Fitting an antibody to an acidic site on protein O58714

A surface crowded with carboxylates is awkward to bind. Charged groups are comfortable in water, so a partner that covers them must offer hydrogen bonds or opposite charges in return, while also fitting the nonpolar side chains in between. The target here, the protein with UniProt accession O58714, poses this problem at a glutamate-rich site built from helices and strands. Nothing here was measured: all structures and outcomes come from computational prediction.

Target sequence: MRVDLNSDLGESFGRYKLGLDEEVMKYITSANVACGWHAGDPLVMRKTVRLAKENDVQVGAHPGYPDLMGFGRRYMKLTPEEARNYILYQVGALYAFAKAEGLELQHVKPHGALYNAMVKEEDLARAVIEGILDFDKDLILVTLSNSRVADIAEEMGLKVAHEVFADRAYNPDGTLVPRGRPGAVIEDKEEIAERVISMVKDGGIRAINGEWVDLKVDTICVHGDNPKAVEITSYIRKVLEEEGVKIVPMKEFI

Starting antibody Fv: VH: EVQLLESGGGLVQPGGSLRLSCAASGFTFSDYAMSWVRQAPGKGLEWVSSISGRGGKTYYADSVKGRFTISRDNSKNTLYLQMNSLRAEDTAVYYCAKDLRYYPSGYFDYWGQGTTVTVSS VL: QAVLTQPASLSASPGASASLTCTLRSGINVGTYEIYWYQQKPGSPPQYLLRYKSDSDKQQGSGVPSRFSGSKDASANAGILLISGLQSEDEADYYCMIWHRYAWVFGGGTKLTVL

Computed backbone of the complex, before any changes:
Amino acid sequence: MRVDLNSDLGESFGRYKLGLDEEVMKYITSANVACGWHAGDPLVMRKTVRLAKENDVQVGAHPGYPDLMGFGRRYMKLTPEEARNYILYQVGALYAFAKAEGLELQHVKPHGALYNAMVKEEDLARAVIEGILDFDKDLILVTLSNSRVADIAEEMGLKVAHEVFADRAYNPDGTLVPRGRPGAVIEDKEEIAERVISMVKDGGIRAINGEWVDLKVDTICVHGDNPKAVEITSYIRKVLEEEGVKIVPMKEFI
Amino acid sequence: EVQLLESGGGLVQPGGSLRLSCAASGFTFSDYAMSWVRQAPGKGLEWVSSISGRGGKTYYADSVKGRFTISRDNSKNTLYLQMNSLRAEDTAVYYCAKDLRYYPSGYFDYWGQGTTVTVSS
Amino acid sequence: QAVLTQPASLSASPGASASLTCTLRSGINVGTYEIYWYQQKPGSPPQYLLRYKSDSDKQQGSGVPSRFSGSKDASANAGILLISGLQSEDEADYYCMIWHRYAWVFGGGTKLTVL
């Protein structure tokens, strides 16, 4: 039994520092590196790719809406052509830094509002997938487990990794409960650990209303925003290893 | 073959304590939630308590909260029920049940033969 | 009012069908619940039979004959265990169970007699 652990990194910008990238890099197998549109800049991107190389962590692009002010968390209406080329541009930009460090890209994980919008909008999902395929058909798309996006990617010949969230409540239909609603975010590390073990071993979790949701688990999203998030990430890795789960990059099994 | 063997039942006075054990074999014990279900003489089934595979999550029926403690020792493949402040209405056969899932899910796919607890003056 | 109500007894002839009901109290909708069924013969522990939520979300217990099946009657707010082709060994107590308010709740049980 095996899973990937992924985290969003490279989210600093200019003089602003965001996250504890050096600390979380010790515990993950895949890094989602911000591409300079919602966060990150050329110096941050280069530094983050190098840090991943030094820690034997696979590098993927983390493209988002062009919304630095909103950290890519505000919905933006895009044409299919805009979405396709915004993805191609951002993936290519990160690839330049990966190539400069002698690395290839493993995956693409869309950021924030873009990630969520793809779950609801099939034309957007197809356009994003086309942008990835334009760049490299061997890249892996990371998207919500058992989503329609995952089905579309498979139909279009793009590899997909099914992503789960141990710290987020699920609706019965397999979507995430929106942030800000009561119970949407789980903060207790023991509760998070029990949830991640159930996701891996049972192939599912109980939704916020108590119904069972089936989940395919290729990768688990973990956080490095602050010292508590790093502690929780470390604990997730520890408990998965204690349960006999192999933690390996998604490219080894996708 | 899955086997569950309960032990530790007996006669006890009201206010007394007992510790039940359930020895498990034939499956990877830590992969599955476990439960205790009881049946009073001539009565129906009553769920008592459940515990997740590593023991991080427990649930109790209202009738036993504060008096009973479920636990497990995965190194010994053994489930426990510590019963304190026993009452006459706790008199029952106590069954150990294996869940199909790591998290308590209600799929009690295998049951032990039970151990009898009698609470009487 | 009890969360689950089952008739105390039911009789049926060999070869016939028996329909065992598990009625949820008002305020609880059977349509959103997984209904679990257990069989218990005298002197033996219970055995898992099946789980039913819908025709697309159900599970038969290992080794349980296909003549045992689950369904729901929405108008009666009830889960149903159907036993067709009744055999003498089907004489037993039958319990339904649901997850409700962070607890597993059993019905009171139905004693099935095969005459």

The prefixes H: and L: mark the antibody's heavy and light chains, and residues without a prefix belong to the target. Numbering runs sequentially along each chain. Each step applies a few swaps to the template, the best design so far.

In the starting model, H:Y102 of CDR-H3 lies against E194, I197, S198 and K201 and hydrogen bonds to E194. Both it and H:Y103 make backbone hydrogen bonds with D202. Salt bridges join H:D31 to K201 and L:K53 to E211.

Step 1, H:G55S/L:R101S, is predicted to diminish binding sharply. Neither original residue holds a steady target contact, yet the variant cannot be placed with confidence. Glycine allows backbone shapes that serine disfavors, so CDR-H2 may be strained, but the contacts offer no explanation. The starting design remains the template.

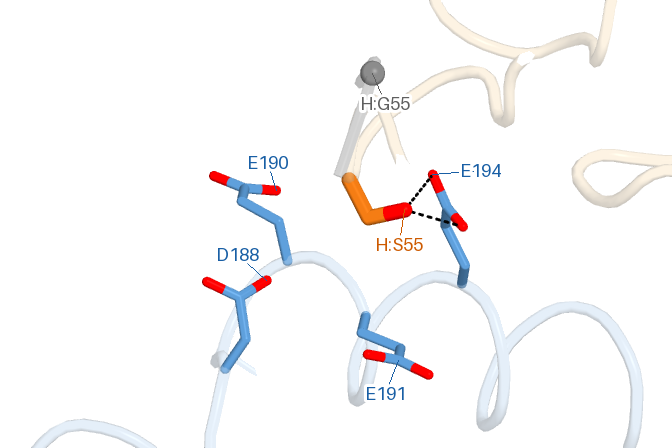
H:G55S near target D188, E190, E191 and E194, with the old binder overlaid on the new pose, the old side chain gray, the new one orange and target residues blue. In every panel, a dashed line is a polar contact in that particular model; the text counts only contacts that most of the models share.

With H:S105T/L:R101S in step 2, computed binding goes up greatly, and this design becomes the template. H:S105 only grazes R206, whereas threonine, with its extra methyl group, rests against W212. Position L:101 stays out of contact. The new packing may help, though neither swap is tested alone. Since L:R101S appears in both steps, H:G55S is the likelier cause of the earlier loss.

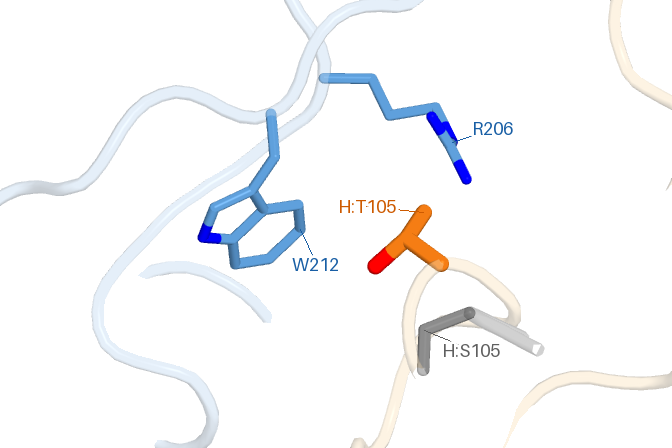
H:S105T with target R206 and W212.

Step 3, H:S35H/H:T105S/H:Y107W, leaves predicted binding about level, and the template stays. Back as serine, H:105 gives up W212 for a faint touch on R206, while H:35 and H:107 have no lasting contact in either form. Either the threonine's packing matters little or the other swaps offset its loss.

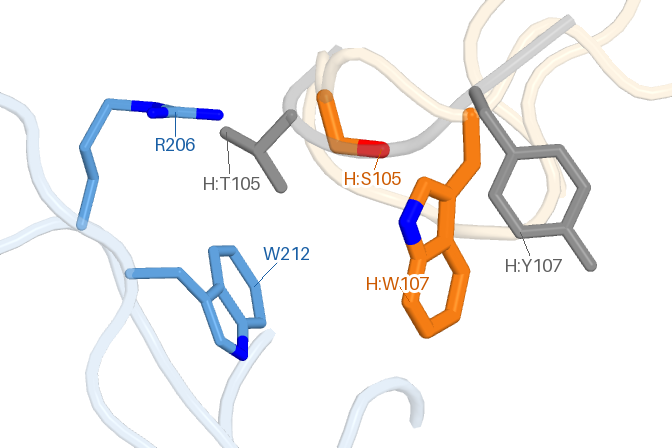
H:T105S and H:Y107W with target R206 and W212.

The step 4 variant, H:S35H/L:K53R, is expected to be a weaker binder and is dropped. Arginine keeps the lysine's salt bridge to E211 and adds packing against it, and H:35 still does not engage the target. These contacts do not explain the decline, a reminder that added contact need not mean a better design.

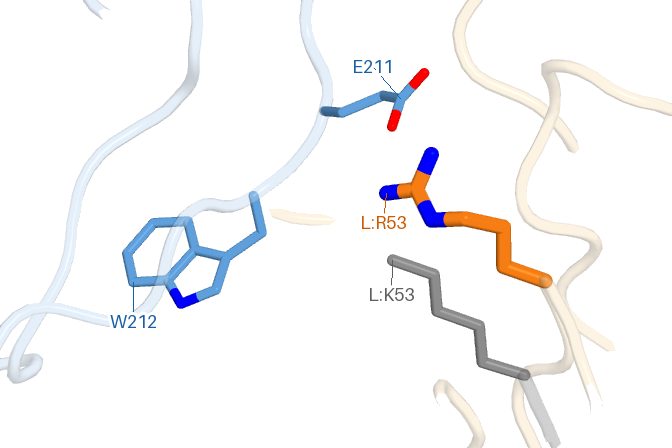
L:K53R with target E211 and W212.

In step 5, H:R101Y/H:T105Y/L:W99Y, computed binding goes down steeply. In the template, H:R101 leans on D202 and W212, H:T105 on W212, and L:W99 on R206. With tyrosine at all three positions, no reliable complex emerges. Reshaping so much of the surface facing the target's strands probably spoils the fit, although no single swap can be blamed. The template is kept.

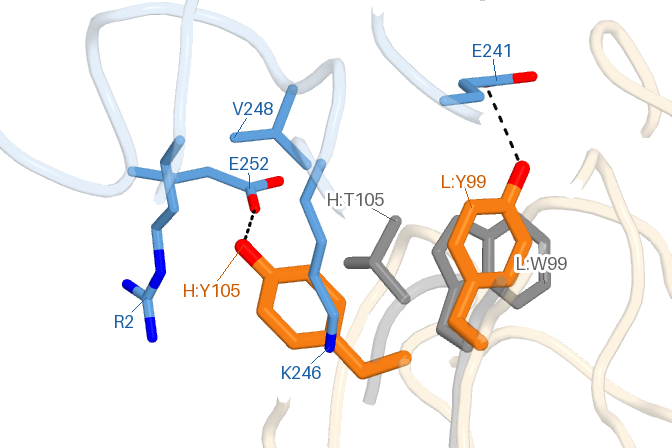
H:T105Y and L:W99Y, with the old binder overlaid on the new pose, near target R2, E241, K246, V248 and E252.

Step 6, H:S35H/H:Y59W/H:T105S/L:S101D/L:Y102S, is predicted to boost binding, and all five swaps enter the template. H:105 again trades packing on W212 for a brush with R206, and L:102 loses its marginal touch on I208. The other three positions make no steady contact before or after. Direct contacts do not account for the gain, which may come from changes in loop shape or support.

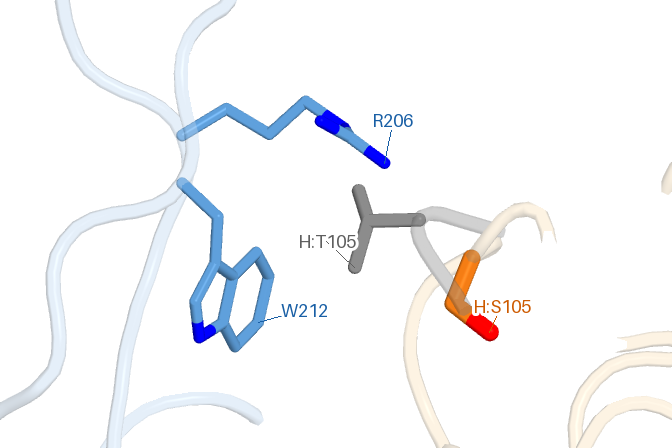
H:T105S with target R206 and W212.

Step 7 makes H:S52G/H:Y102N, which is expected to be a far weaker binder and is discarded. Both original residues hydrogen bond to E194, and the tyrosine also spreads along the helix from E194 to K201. Glycine has no hydroxyl to offer, and asparagine is too small to replace the ring. These losses plausibly explain why the variant finds no convincing placement.

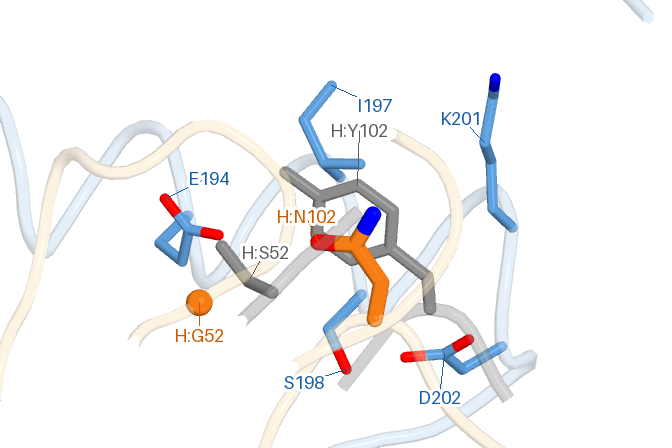
H:Y102N and H:S52G with target E194, I197, S198, K201 and D202.

After H:S50A/H:W59Y in step 8, computed binding is essentially unchanged, so the template stands. Neither position contacts the target steadily in either form, but the interface shifts elsewhere. H:R54 gains salt bridges to E242 and E243 and lies against E243, while H:P104 loses a backbone hydrogen bond to R206. The gains and the loss may roughly cancel.

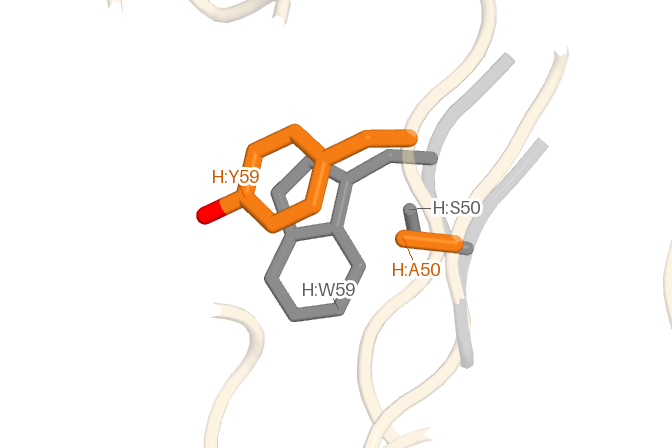
H:S50A and H:W59Y, with no target residue near enough to draw.

Step 9, H:S50A/H:S52T/H:W59Y, also makes little difference to predicted binding and is not kept. Threonine preserves the serine's hydrogen bond to E194, and H:50 and H:59 stay out of contact. The shifts at H:R54 and H:P104 recur, and L:W99 comes away from R206.

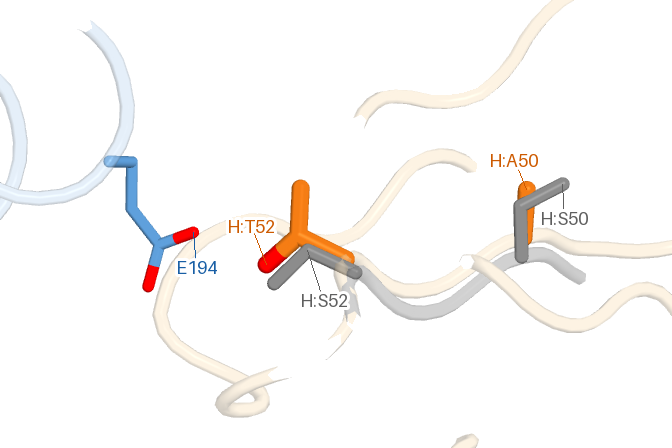
H:S52T and H:S50A with target E194.

The step 10 variant, H:S52T/H:W59Y, is expected to be a stronger binder and becomes the template. H:T52 now packs against E194 as well as hydrogen bonding to it, while H:59 remains off the target. H:R54 again reaches E242 and E243, and H:P104 again loses its bond to R206. The only sequence difference from step 9 is that H:S50 is retained, so this serine may help position its neighbors without contacting the target itself.

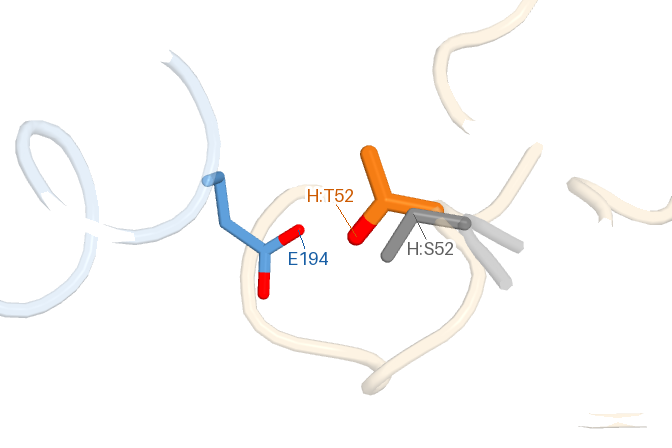
H:S52T with target E194.

Step 11, H:D31Y/H:Y102W, is predicted to diminish binding severely, and the template holds. The variant has no dependable bound arrangement. Tyrosine at H:31 removes an unfavorable charge near E243, but it cannot form the salt bridge to K201. Tryptophan at H:102 lacks the tyrosine's hydroxyl and may be too bulky for its place against E194, I197, S198 and K201. Either swap, or both, could be responsible.

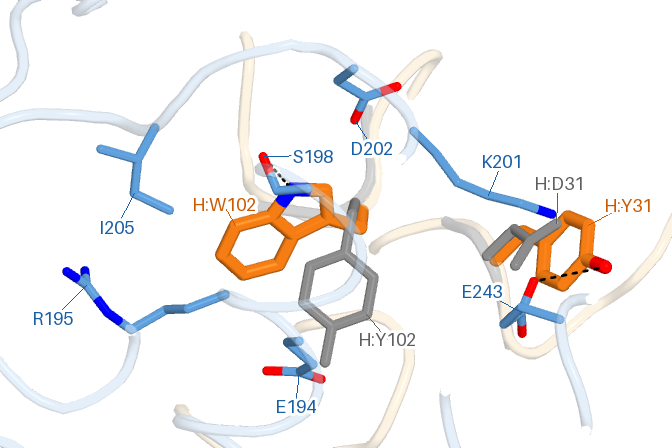
H:Y102W and H:D31Y, with the old binder overlaid on the new pose, near target E194, S198, K201, D202 and E243.

With H:R54M/H:G56H/H:P104W in step 12, computed binding goes far down, and the swaps are rejected. In the template, H:R54 lies on I197, V239 and E243 and pairs its charge with E242 and E243. H:G56 makes a backbone hydrogen bond to E194, and H:P104 just reaches R206. The variant's position on the target is uncertain, so the reasons are inferred: methionine cannot form salt bridges, and replacing glycine and proline with large rings may distort both loops.

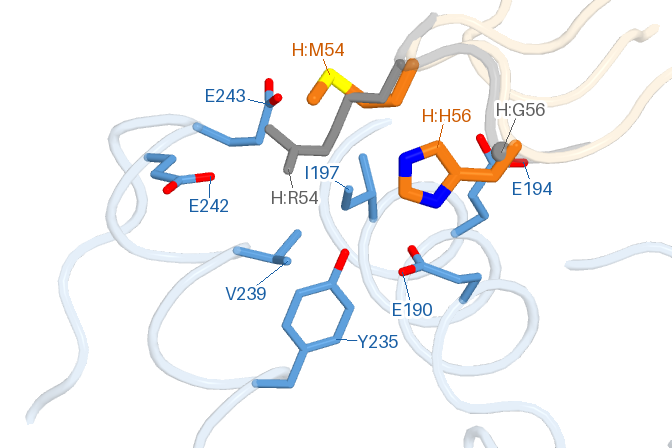
H:R54M and H:G56H with target E194, I197, V239, E242 and E243.

Step 13, H:T52S/H:F108M/H:Y110V, leaves computed binding about the same and is not carried forward. Serine at H:52 keeps the hydrogen bond to E194 but loses the packing, and H:108 and H:110 have no steady contact before or after. Elsewhere, H:K57 settles against E194 as H:Y103 leaves it, L:W99 parts from G210, and L:D57 approaches the like charge of D214.

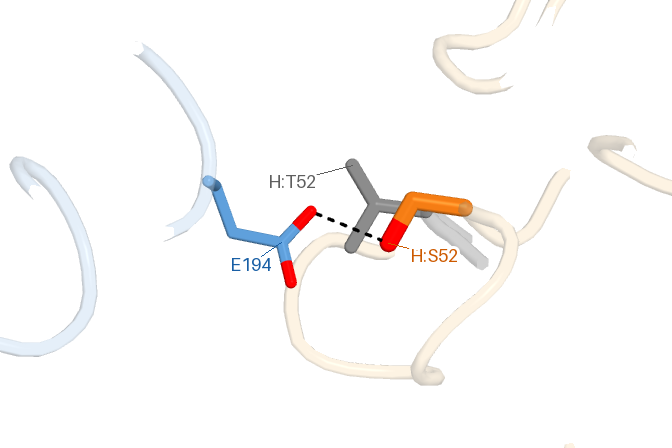
H:T52S with target E194.

In step 14, H:T52S/L:S102N/L:A103S, predicted binding again holds steady, and the template is unchanged. H:S52 retains only the hydrogen bond to E194, and neither light-chain position engages the target. The shifts at H:K57, H:Y103 and L:W99 repeat, and L:E34 gains a hydrogen bond to the backbone of W212. Together with step 13, this suggests that the methyl group at H:52 is dispensable.

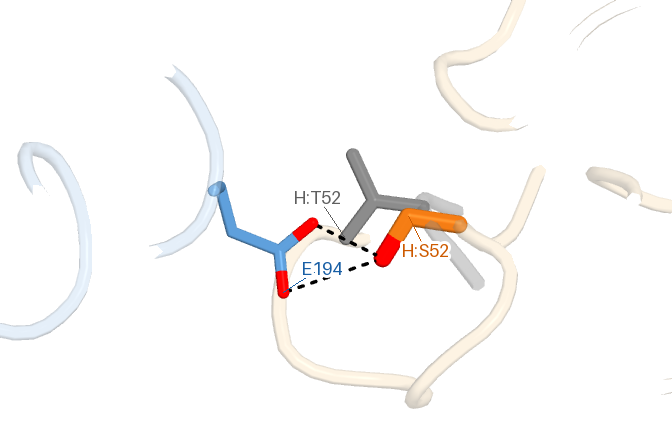
H:T52S beside target E194.

The best design is the one from step 10, which is expected to be a much stronger binder than the start and has a confidently modelled interface. Its net swaps are H:S35H/H:S52T/L:R101D/L:Y102S.

Final sequence: VH: EVQLLESGGGLVQPGGSLRLSCAASGFTFSDYAMHWVRQAPGKGLEWVSSITGRGGKTYYADSVKGRFTISRDNSKNTLYLQMNSLRAEDTAVYYCAKDLRYYPSGYFDYWGQGTTVTVSS VL: QAVLTQPASLSASPGASASLTCTLRSGINVGTYEIYWYQQKPGSPPQYLLRYKSDSDKQQGSGVPSRFSGSKDASANAGILLISGLQSEDEADYYCMIWHDSAWVFGGGTKLTVL

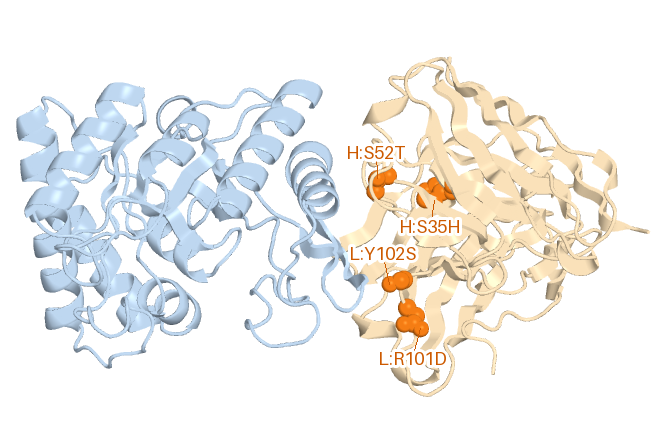
The whole final complex, with the target pale blue, the binder pale orange and the side chains that differ from the start shown as orange spheres.

For this target, the predictions favor a binder that surrounds E194 with hydrogen-bond partners: tyrosine at H:102, threonine or serine at H:52, and the backbone of H:G56. The rings of H:Y102 and H:Y103 cover the helix around S198. Arginine at H:54 suits the site's mixed chemistry, offering a long chain to I197 and V239 and a positive tip to E242 and E243. Around this core, H:D31, H:K57 and L:K53 meet the opposite charges of K201, E191 and E211, respectively. On the strands, H:R101 rests on W212, L:T32 on E211, and L:W99 and L:W104 on R206.

The predictions also favor serine or threonine at H:105, and keeping H:S50, H:G55 and probably lysine at L:53. They argue against resizing H:Y102, removing the charges at H:31, H:54 or H:101, and adding large rings at H:56, H:104 or H:105, although each of those warnings rests on swaps made in combination. Three of the four retained swaps make no steady target contact, so predicted gains are worth seeking around the interface while its core chemistry is preserved.